# Design review: a nanobody against a DjlA N-terminal domain-containing protein

The target is a co-chaperone DjlA N-terminal domain-containing protein from Planctomycetia, and the sequence here may be a single domain of it. The site is mostly helical, with a short stretch of loop.

Target sequence: MNANELLLTIRRLRPNYCESELLRLALLVSFQLPHTPVSDDQDLDRLCQEVSWQLSAACDQHAAVAEEIDQLAAESATEYQAEHLWTLVRALKVQSQLLNFYLGPDELTV

Starting design, a nanobody (VHH) of 114 residues: QVQLVETGGGLVQPGGSLRLSCTASGFTVSTKTMTWYRQAPGKQRELVAVIYARGGRTNYTDSVRGRFTISRDNTKNMVYLQMNSLKPEDTAVYYCNVMFSTSWGQGTQVTVSS

Here is the predicted structure of the unmutated complex.
């Protein structure tokens, strides 16, 4: 399936998506096609649904991390403690995991 | 070390119910998007249910919507899948995971048979 065929099929499956939503979904789906066999429109629709939930989860996780950092800053206004460092480390690891989702599974690991 | 252990599977009649449990260690489930996947024999693993990190929002695949409920208990660091009105097509190994994780547990077998 080439890029044009993918876009046309996803547009048919998601007729209410605006152009930017369609392009974003198609890009993220394309990252998974080498590892996820798709033989028909039903398989592609399922993959689109999973990718849409993954994107929603990614956005939710960025917001959750931001809220945790805001709470840390409010609690640590006068003193920093060792658990504050671990909170920051966890926040950075979440962001790194989400970059793999946005960039694709075969991106470099320099 | 992050670990996820699924329990609660078994053999059940059509129309029956089961509650799957997922015990997490090495991280806190309350700050993560948690998922249930399933894999039937000869099929790809498919995402069944999601519970998002914030607000307790959930999503379900169409085939289980209205019958399955994902939930979490933050005090026990556990995630659940309540499965009602079970059908033979729900027969699969069920897996709990953190969204975006590549590390899978052993899963728990659910068999729906008359």
């Amino acid at each position: 399936m080439n890029a044009n065929e993918l876009l046309l099929t996803i547009r048919r499956l998601r007729p209410n998506y605006c152009e930017s939503e369609l392009l974003r979904l198609a890009l993220l789906v394309s990252f998974q096609l080498p590892h996820t066999p798709v033989s028909d429109d039903q398989d592609l629709d399922r993959l689109c649904q999973e990718v849409s939930w993954q994107l929603s989860a990614a956005c939710d996780q960025h917001a959750a991390v931001a809220e945790e950092i805001d709470q840390l800053a409010a609690e640590s206004a006068t003193e920093y403690q060792a658990e504050h460092l671990w909170t920051l480390v966890r926040a950075l690891k979440v962001q790194s995991q989400l970059l793999n989702f946005y960039l694709g599974p075969d991106e470099l690991t320099v | 070390q992050v670990q996820l252990v699924e329990t609660g599977g078994g053999l059940v009649q059509p129309g029956g119910s089961l509650r799957l449990s997922c015990t997490a260690s090495g991280f806190t489930v309350s700050t993560k998007t948690m998922t249930w996947y399933r894999q039937a024999p000869g099929k790809q693993r498919e995402l069944v249910a999601v519970i998002y990190a914030r607000g307790g929002r959930t999503n379900y695949t169409d085939s289980v919507r209205g019958r399955f409920t994902i939930s979490r208990d933050n005090t026990k660091n556990m995630v659940y899948l309540q499965m009602n009105s079970l059908k033979p097509e729900d027969t699969a190994v069920y897996y709990c995971n953190v969204m975006f994780s590549t590390s899978w547990g052993q899963g728990t077998q659910v068999t729906v048979s008359s």

Numbering runs sequentially along each chain and follows no antibody scheme. Every structure and every effect on binding described here is a computed prediction, not a measurement.

The starting design lies mainly along one target helix. The binder's framework residue L47 and its CDR2 residues V50 and N59 gather around target W53, while binder Q44 reaches the loop at target P37. Further along, binder Y52 covers target S56, A57 and D60, and binder R54 forms salt bridges with target D60 and E67. In CDR3, binder F100 rests against target Q54, A57, A58, L98 and F101. Each variant is made from the running best, which is at first this design.

## CDR2, CDR3 and the helix face around target A57 and D60

Variant 1 changes T to S at position 33 and T to A at position 102. Against the running best, it likely ties on predicted binding, and neither change is kept. Binder T33 in CDR1 rests on target A57, whereas serine, a methyl group smaller, only grazes target A57, D60 and Q61. Binder position 102 has no lasting contact either way. The methyl group at position 33 appears to contribute little here.

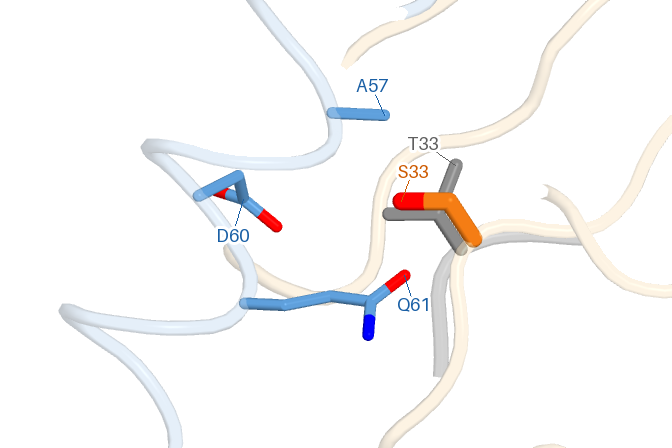
T to S at position 33 beside target A57, D60 and Q61, with the old side chain in gray, the new one in orange and target residues in blue. Here and below, any dashes link polar atoms that lie close in one sampled model; the discussion ignores those that don't recur across predictions.

Variant 2 changes T to R at position 33, R to Y at position 57 and F to L at position 100. In the prediction, this seems to hurt binding badly, and the binder has no reliable placement. Binder R57 only brushes target S56 and D60, but T33 and F100 both sit against target A57. Arginine may crowd that spot and leucine may underfill the ring's space, though the effects cannot be separated.

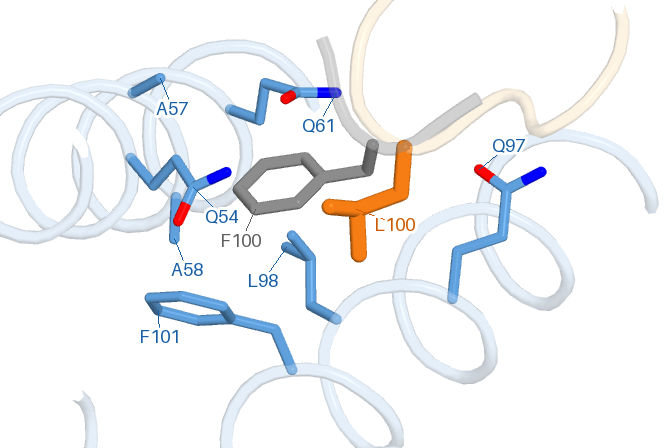
F to L at position 100, with the variant laid onto the earlier design's pose, near target Q54, A57, A58, L98 and F101.

Variant 3 changes Y to K at position 52, A to R at position 53 and R to M at position 54. With these in place, predicted binding falls steeply, and no dependable pose emerges. All the original residues engage target D60, binder A53 and R54 through backbone hydrogen bonds. Methionine cannot replace the arginine's salt bridges, and moving positive charge to the neighboring positions apparently does not compensate.

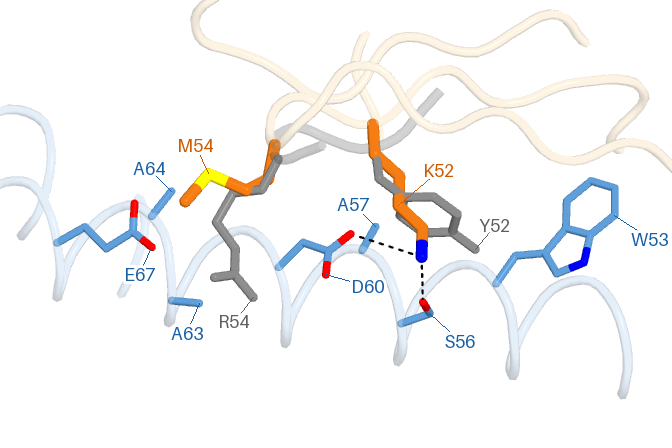
R to M at position 54 and Y to K at position 52, near target S56, A57, D60 and E67.

Variant 4 changes A to Y at position 53 and R to I at position 54. By the model's reckoning, it is a weaker binder than the running best. Both positions keep their backbone hydrogen bonds to target D60, and the new tyrosine lies against target D60 and A64 while hydrogen bonding to E67. Isoleucine gives up the salt bridges, however, and binder Q44 loses its hydrogen bond to target P37. A neutral hydrogen bond may be a poor trade for charge pairing on this acidic patch.

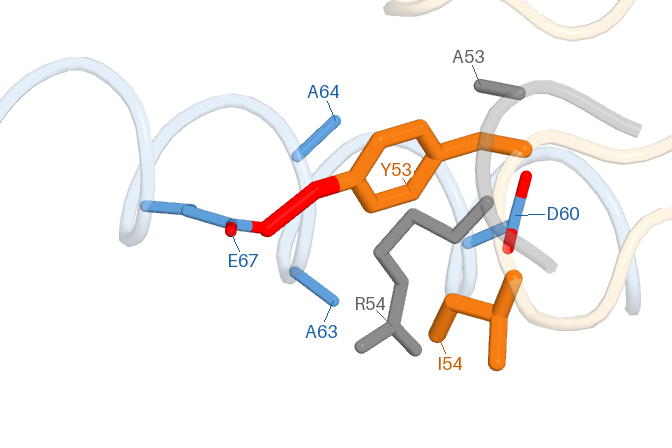
R to I at position 54 and A to Y at position 53, with target D60, A63, A64 and E67.

Variant 5 changes K to M at position 32 and Y to V at position 52. Against the running best, it likely loses heavily on predicted binding, and its pose is uncertain. Binder K32 only skims target V94, whereas Y52 spreads over target S56, A57 and D60. A short, branched valine probably cannot cover that surface, although the change at position 32 may share the blame.

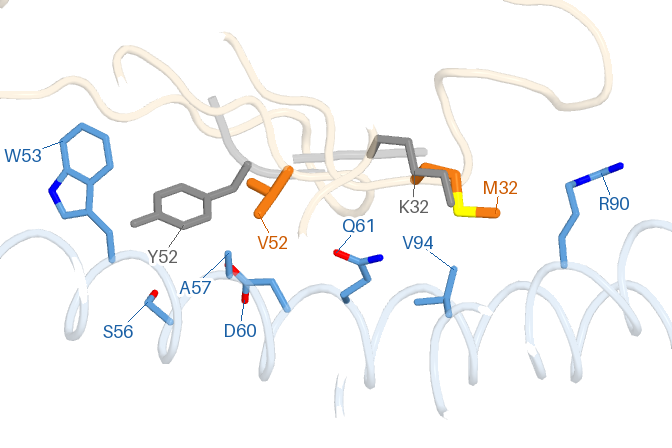
Y to V at position 52 and K to M at position 32, with target S56, A57, D60 and V94.

Variant 6 changes Y to G at position 52 and R to I at position 54. The pair seems to hurt modelled binding, and the pose shifts. Glycine just reaches target Q61, while isoleucine makes a backbone hydrogen bond to Q61 and moves onto target A64, V65, E68 and R90. CDR1 picks up contacts with target R90, K93 and Q97, but binder T33, Q44 and A53 lose contacts with target A57, P37 and D60, respectively. The tyrosine and arginine together may help fix the binder's position along the helix.

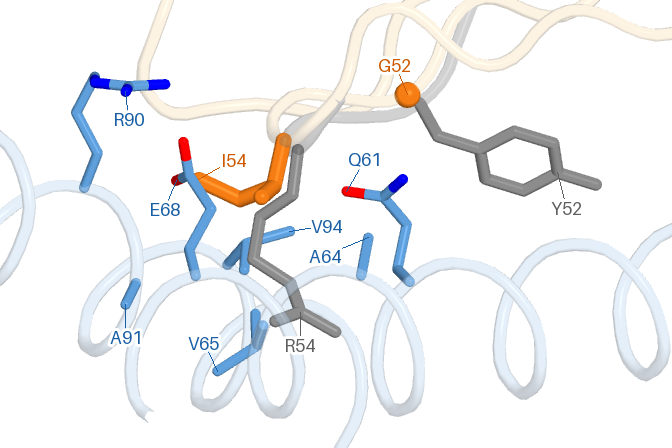
R to I at position 54 and Y to G at position 52, with the old binder laid onto the new pose, near target Q61, A64, V65, E68 and R90.

Variant 7 changes V to Y at position 50 and R to E at position 54. With both in place, computed binding drops sharply, leaving no trustworthy pose. Glutamate would face target D60 and E67, plausibly turning attraction into repulsion. Tyrosine may also be too large for the place where binder V50 meets target W53.

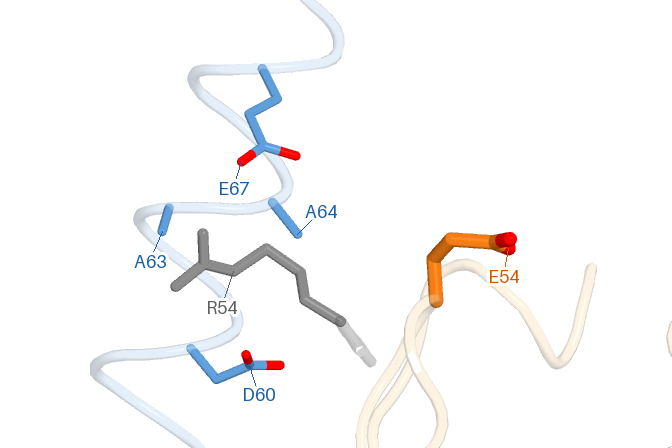
R to E at position 54, with the variant laid onto the earlier design's pose, near target D60, A63, A64 and E67.

Variant 8 changes T to S at position 33, Y to N at position 52 and A to D at position 53. The model rates it a far weaker binder than the running best and cannot place it with confidence. The serine is tolerated in variant 1, so suspicion falls on CDR2. Asparagine lacks the tyrosine's broad face, and aspartate adds negative charge where the binder's backbone bonds to target D60.

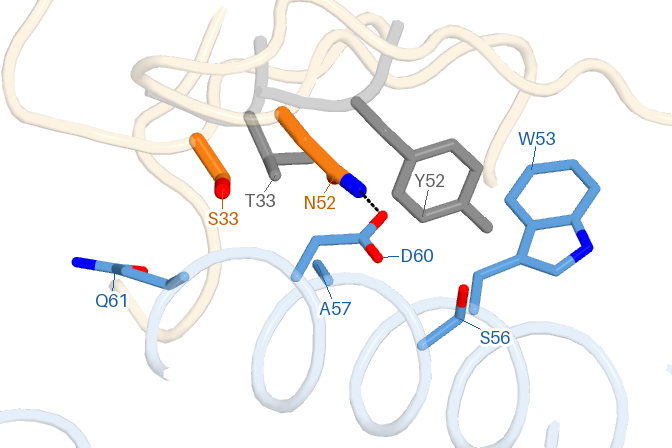
Y to N at position 52 and T to S at position 33, with target W53, S56, A57, D60 and Q61.

Variant 9 changes A to N at position 53 and F to D at position 100. Against the running best, it likely loses by a wide margin on predicted binding, with no settled pose. Binder F100 occupies a largely nonpolar patch that includes target A58, L98 and F101, where burying a charge should be costly. The effect of asparagine beside target D60 remains unknown.

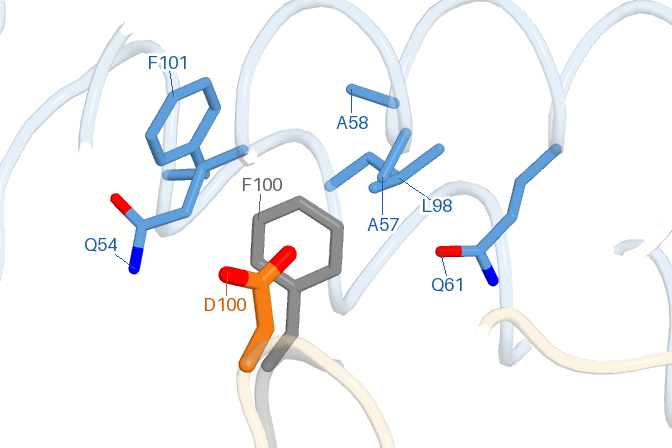
F to D at position 100, with the variant laid onto the earlier design's pose, near target Q54, A57, A58, L98 and F101.

Variant 10 changes T to L at position 33 and F to L at position 100. This seems to hurt predicted binding severely, and the new contacts cannot be read reliably. Both original residues touch target A57. Since both replacements are nonpolar, hydrophobicity alone appears insufficient here, and size and shape probably matter too.

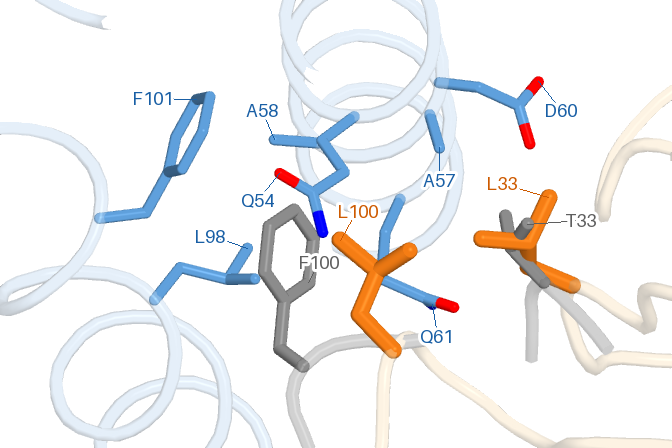
F to L at position 100 and T to L at position 33, with target A57, A58, L98 and F101.

Variant 11 changes T to D at position 33 and R to P at position 54. With these in place, modelled binding falls a long way, and the pose is unresolved. Aspartate brings charge to the small nonpolar contact with target A57. Proline removes both the charge that pairs with target D60 and E67 and the backbone NH, so it may also disturb the backbone bond to D60.

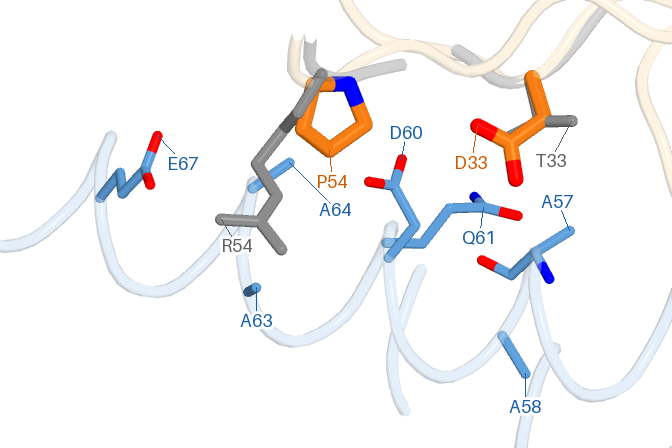
R to P at position 54 and T to D at position 33, with the variant laid onto the earlier design's pose, near target A57, D60 and E67.

## CDR1, CDR2 and the surface around target A64, R90 and Q97

Variant 12, still made from the starting design, changes K to R at position 32 and G to R at position 55. By the model's reckoning, it is a stronger binder, and it becomes the running best. Where lysine only skims target V94, binder R32 lies against it and hydrogen bonds to target Q97. Binder T31 also gains a backbone hydrogen bond to target Q61. Position 55 has no stable contact before or after, so the longer reach of R32 is the likelier cause, though it is not tested alone.

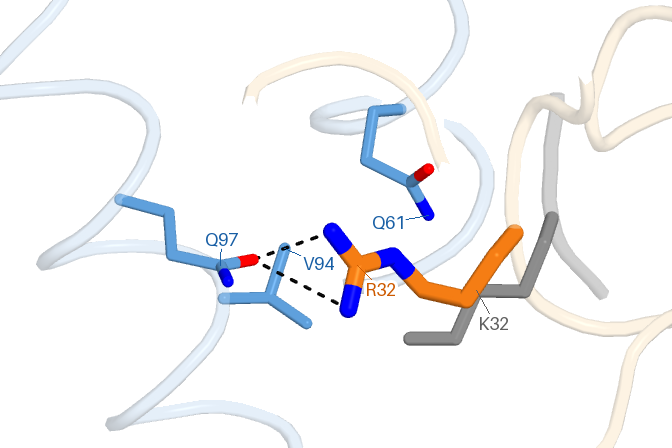
K to R at position 32, with target Q61, V94 and Q97.

Variant 13 changes T to I at position 28 and A to V at position 53. Against the running best, it likely wins on predicted binding, and both changes carry forward. Valine keeps the backbone bond to target D60 and adds contact with target A64, a natural partner for a small nonpolar group. Binder position 28, previously out of contact, now brushes target R90, and binder M99 gains contact with target W53. Closer nonpolar packing may explain the gain.

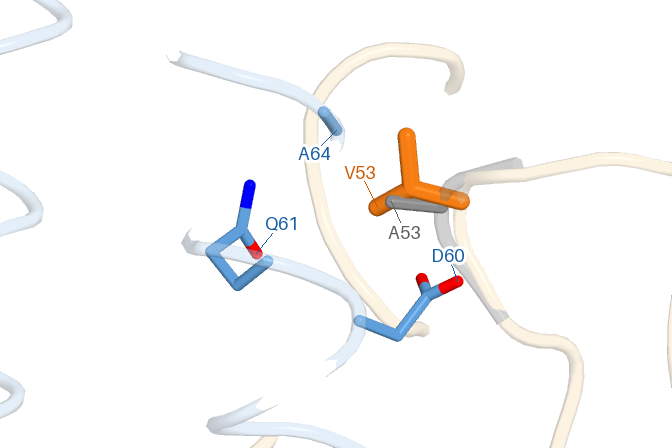
A to V at position 53, with target D60, Q61 and A64.

Variant 14 changes V to L at position 29, T to E at position 31 and S to T at position 101. The set seems to help modelled binding and becomes the running best. Binder E31 keeps the backbone bond to target Q61 and adds a salt bridge to target R90, which may outweigh its closeness to the like-charged target E68. Binder position 29 stays out of contact, and position 101 still only grazes target Q97. Elsewhere, binder I28 settles against target R90 and binder R57 hydrogen bonds to target S56, while binder M99 leaves target W53.

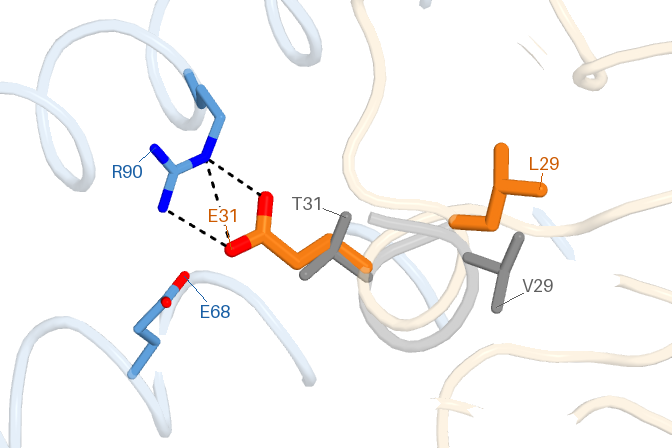
T to E at position 31 and V to L at position 29, with target E68 and R90.

## The CDR loops across target Q61, V94 and F101

Variant 15 changes E to V at position 31 and F to T at position 100. With both in place, predicted binding falls sharply. Valine still touches target R90 but loses the salt bridge and the backbone bond to target Q61. Binder F100 by now spans target Q54, A57, A58, Q97, L98 and F101, of which threonine retains only F101. Both losses probably count, despite new packing by binder T33 and M99.

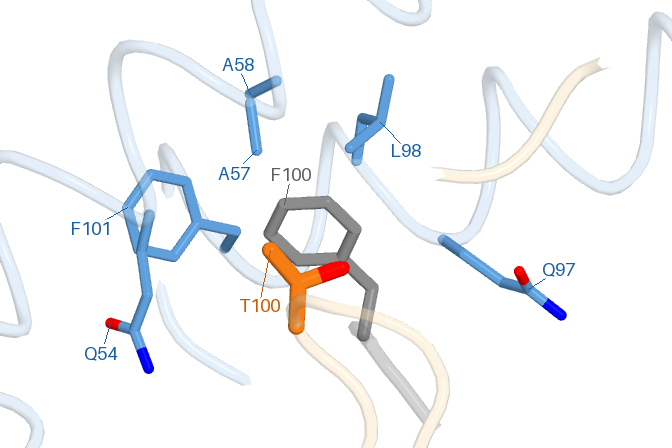
F to T at position 100, with target Q54, A57, A58, Q97, L98 and F101.

Variant 16 changes R to E at position 32 and R to P at position 55. By the model's reckoning, it binds more weakly than the running best. Glutamate loses the hold on target V94 and Q97, while position 55 remains out of contact. Nearby, binder I28 leaves target R90 and binder E31 loses its bond to target Q61. Binder R57 trades its bond to target S56 for a salt bridge with D60, apparently too little to offset a loosened CDR1.

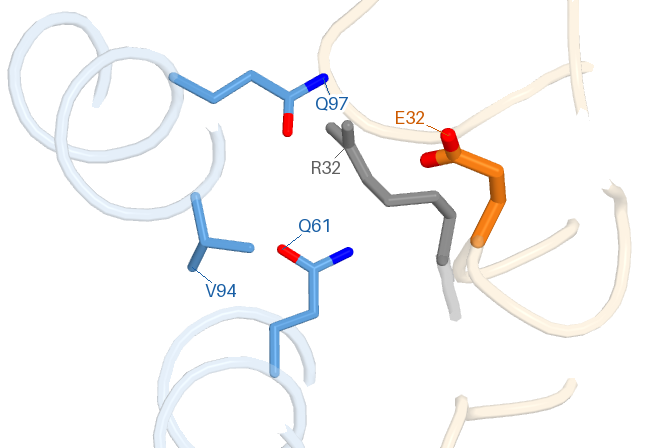
R to E at position 32, with target Q61, V94 and Q97.

Variant 17 changes T to S at position 33, V to W at position 53 and T to D at position 101. Against the running best, it likely loses heavily on computed binding. Tryptophan keeps the backbone bond to target D60 and spreads over target Q61, A64 and A91, while the serine and aspartate make only glancing contacts. Binder E31 gains target T87, but hydrogen bonds to target Q61, E50 and S56 disappear. The bulky ring may buy local contact at the expense of fit elsewhere.

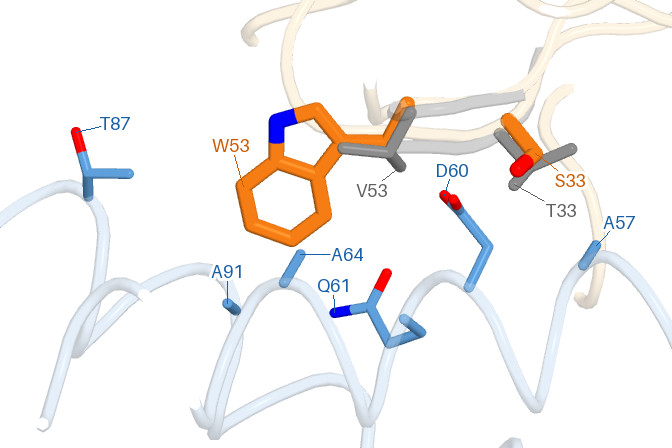
V to W at position 53 and T to S at position 33, with target A57, D60, Q61, A64, T87 and A91.

Variant 18 changes E to Y at position 31 and R to D at position 54. This seems to hurt predicted binding greatly. Tyrosine lies against target V65, E68, A91 and V94 and bonds to the A91 backbone, but the salt bridge to target R90 is gone. Aspartate keeps the backbone bond to target D60 while setting a like charge beside it, and binder Y52 loses contact with D60. The added packing apparently cannot repay the lost charge pairing.

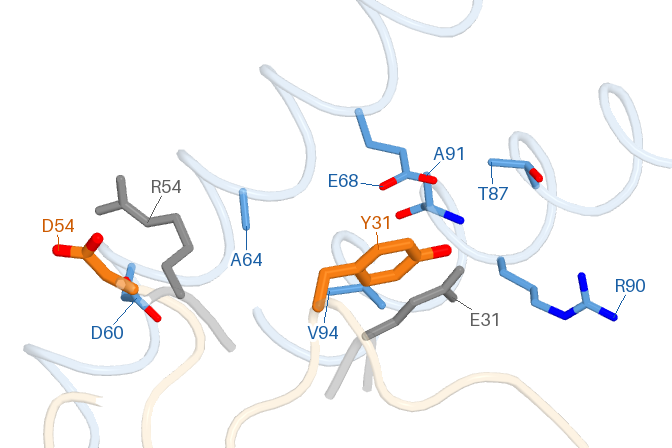
E to Y at position 31 and R to D at position 54, with target D60, E68, R90, A91 and V94.

Variant 19 changes R to K at position 54 and F to V at position 100. With these in place, expected binding drops steeply, and no reliable pose remains. Lysine keeps the charge but may not span target D60 and E67 as arginine does. Valine is probably too small to reach from target A57 to L98 and F101. Either change could be responsible.

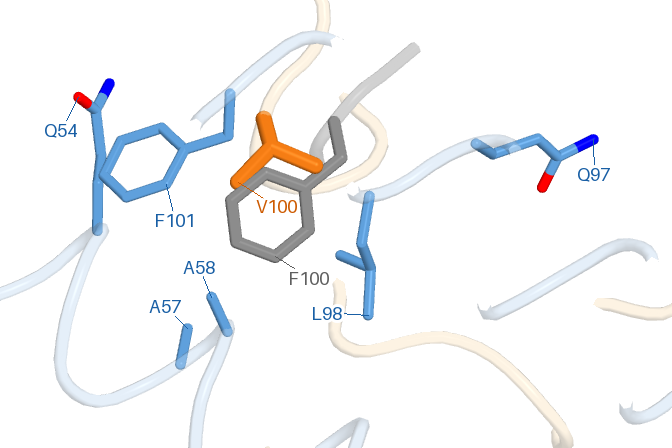
F to V at position 100, with target Q54, A57, A58, Q97, L98 and F101.

## The whole interface

The best design is variant 14, which has a confidently modelled interface and is predicted to bind far better than the start. It carries I28, L29, E31, R32, V53, R55 and T101 from variants 12, 13 and 14.

Final sequence: QVQLVETGGGLVQPGGSLRLSCTASGFILSERTMTWYRQAPGKQRELVAVIYVRRGRTNYTDSVRGRFTISRDNTKNMVYLQMNSLKPEDTAVYYCNVMFTTSWGQGTQVTVSS

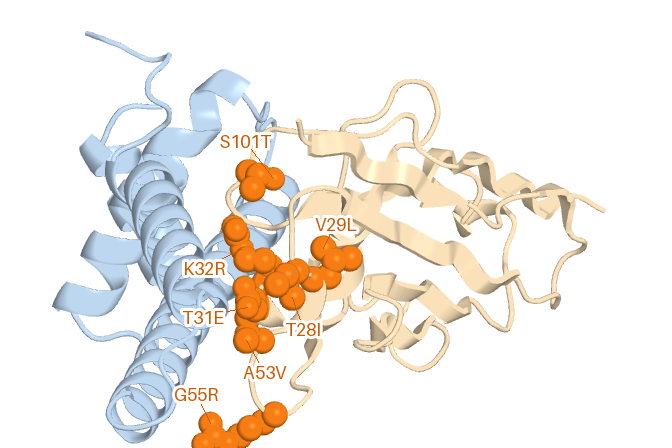
The whole final complex, with the target in pale blue, the binder in pale orange and the side chains that differ from the start as orange spheres.

The predictions favor a binder with aromatic rings at positions 52 and 100: tyrosine over target S56, A57 and D60, and phenylalanine reaching from target A57 to L98 and F101. They also favor arginine at position 54, facing target D60 and E67. Every variant that replaces one of these residues fares worse, though always alongside other changes. The contacts around target W53 and P37 persist in the final design but are little tested.

Around that core, the predictions favor arginine at position 32 for target V94 and Q97, glutamate at 31 and isoleucine at 28 for target R90, a modest nonpolar residue at 53 for target A64, and a small residue at 33. Binder L29, R55 and T101 make little or no contact and may be passengers. The predictions argue against acidic residues near target D60, smaller or charged replacements for the rings, and bulk at positions 33 and 53, especially where extra contact comes at the cost of existing salt bridges and hydrogen bonds.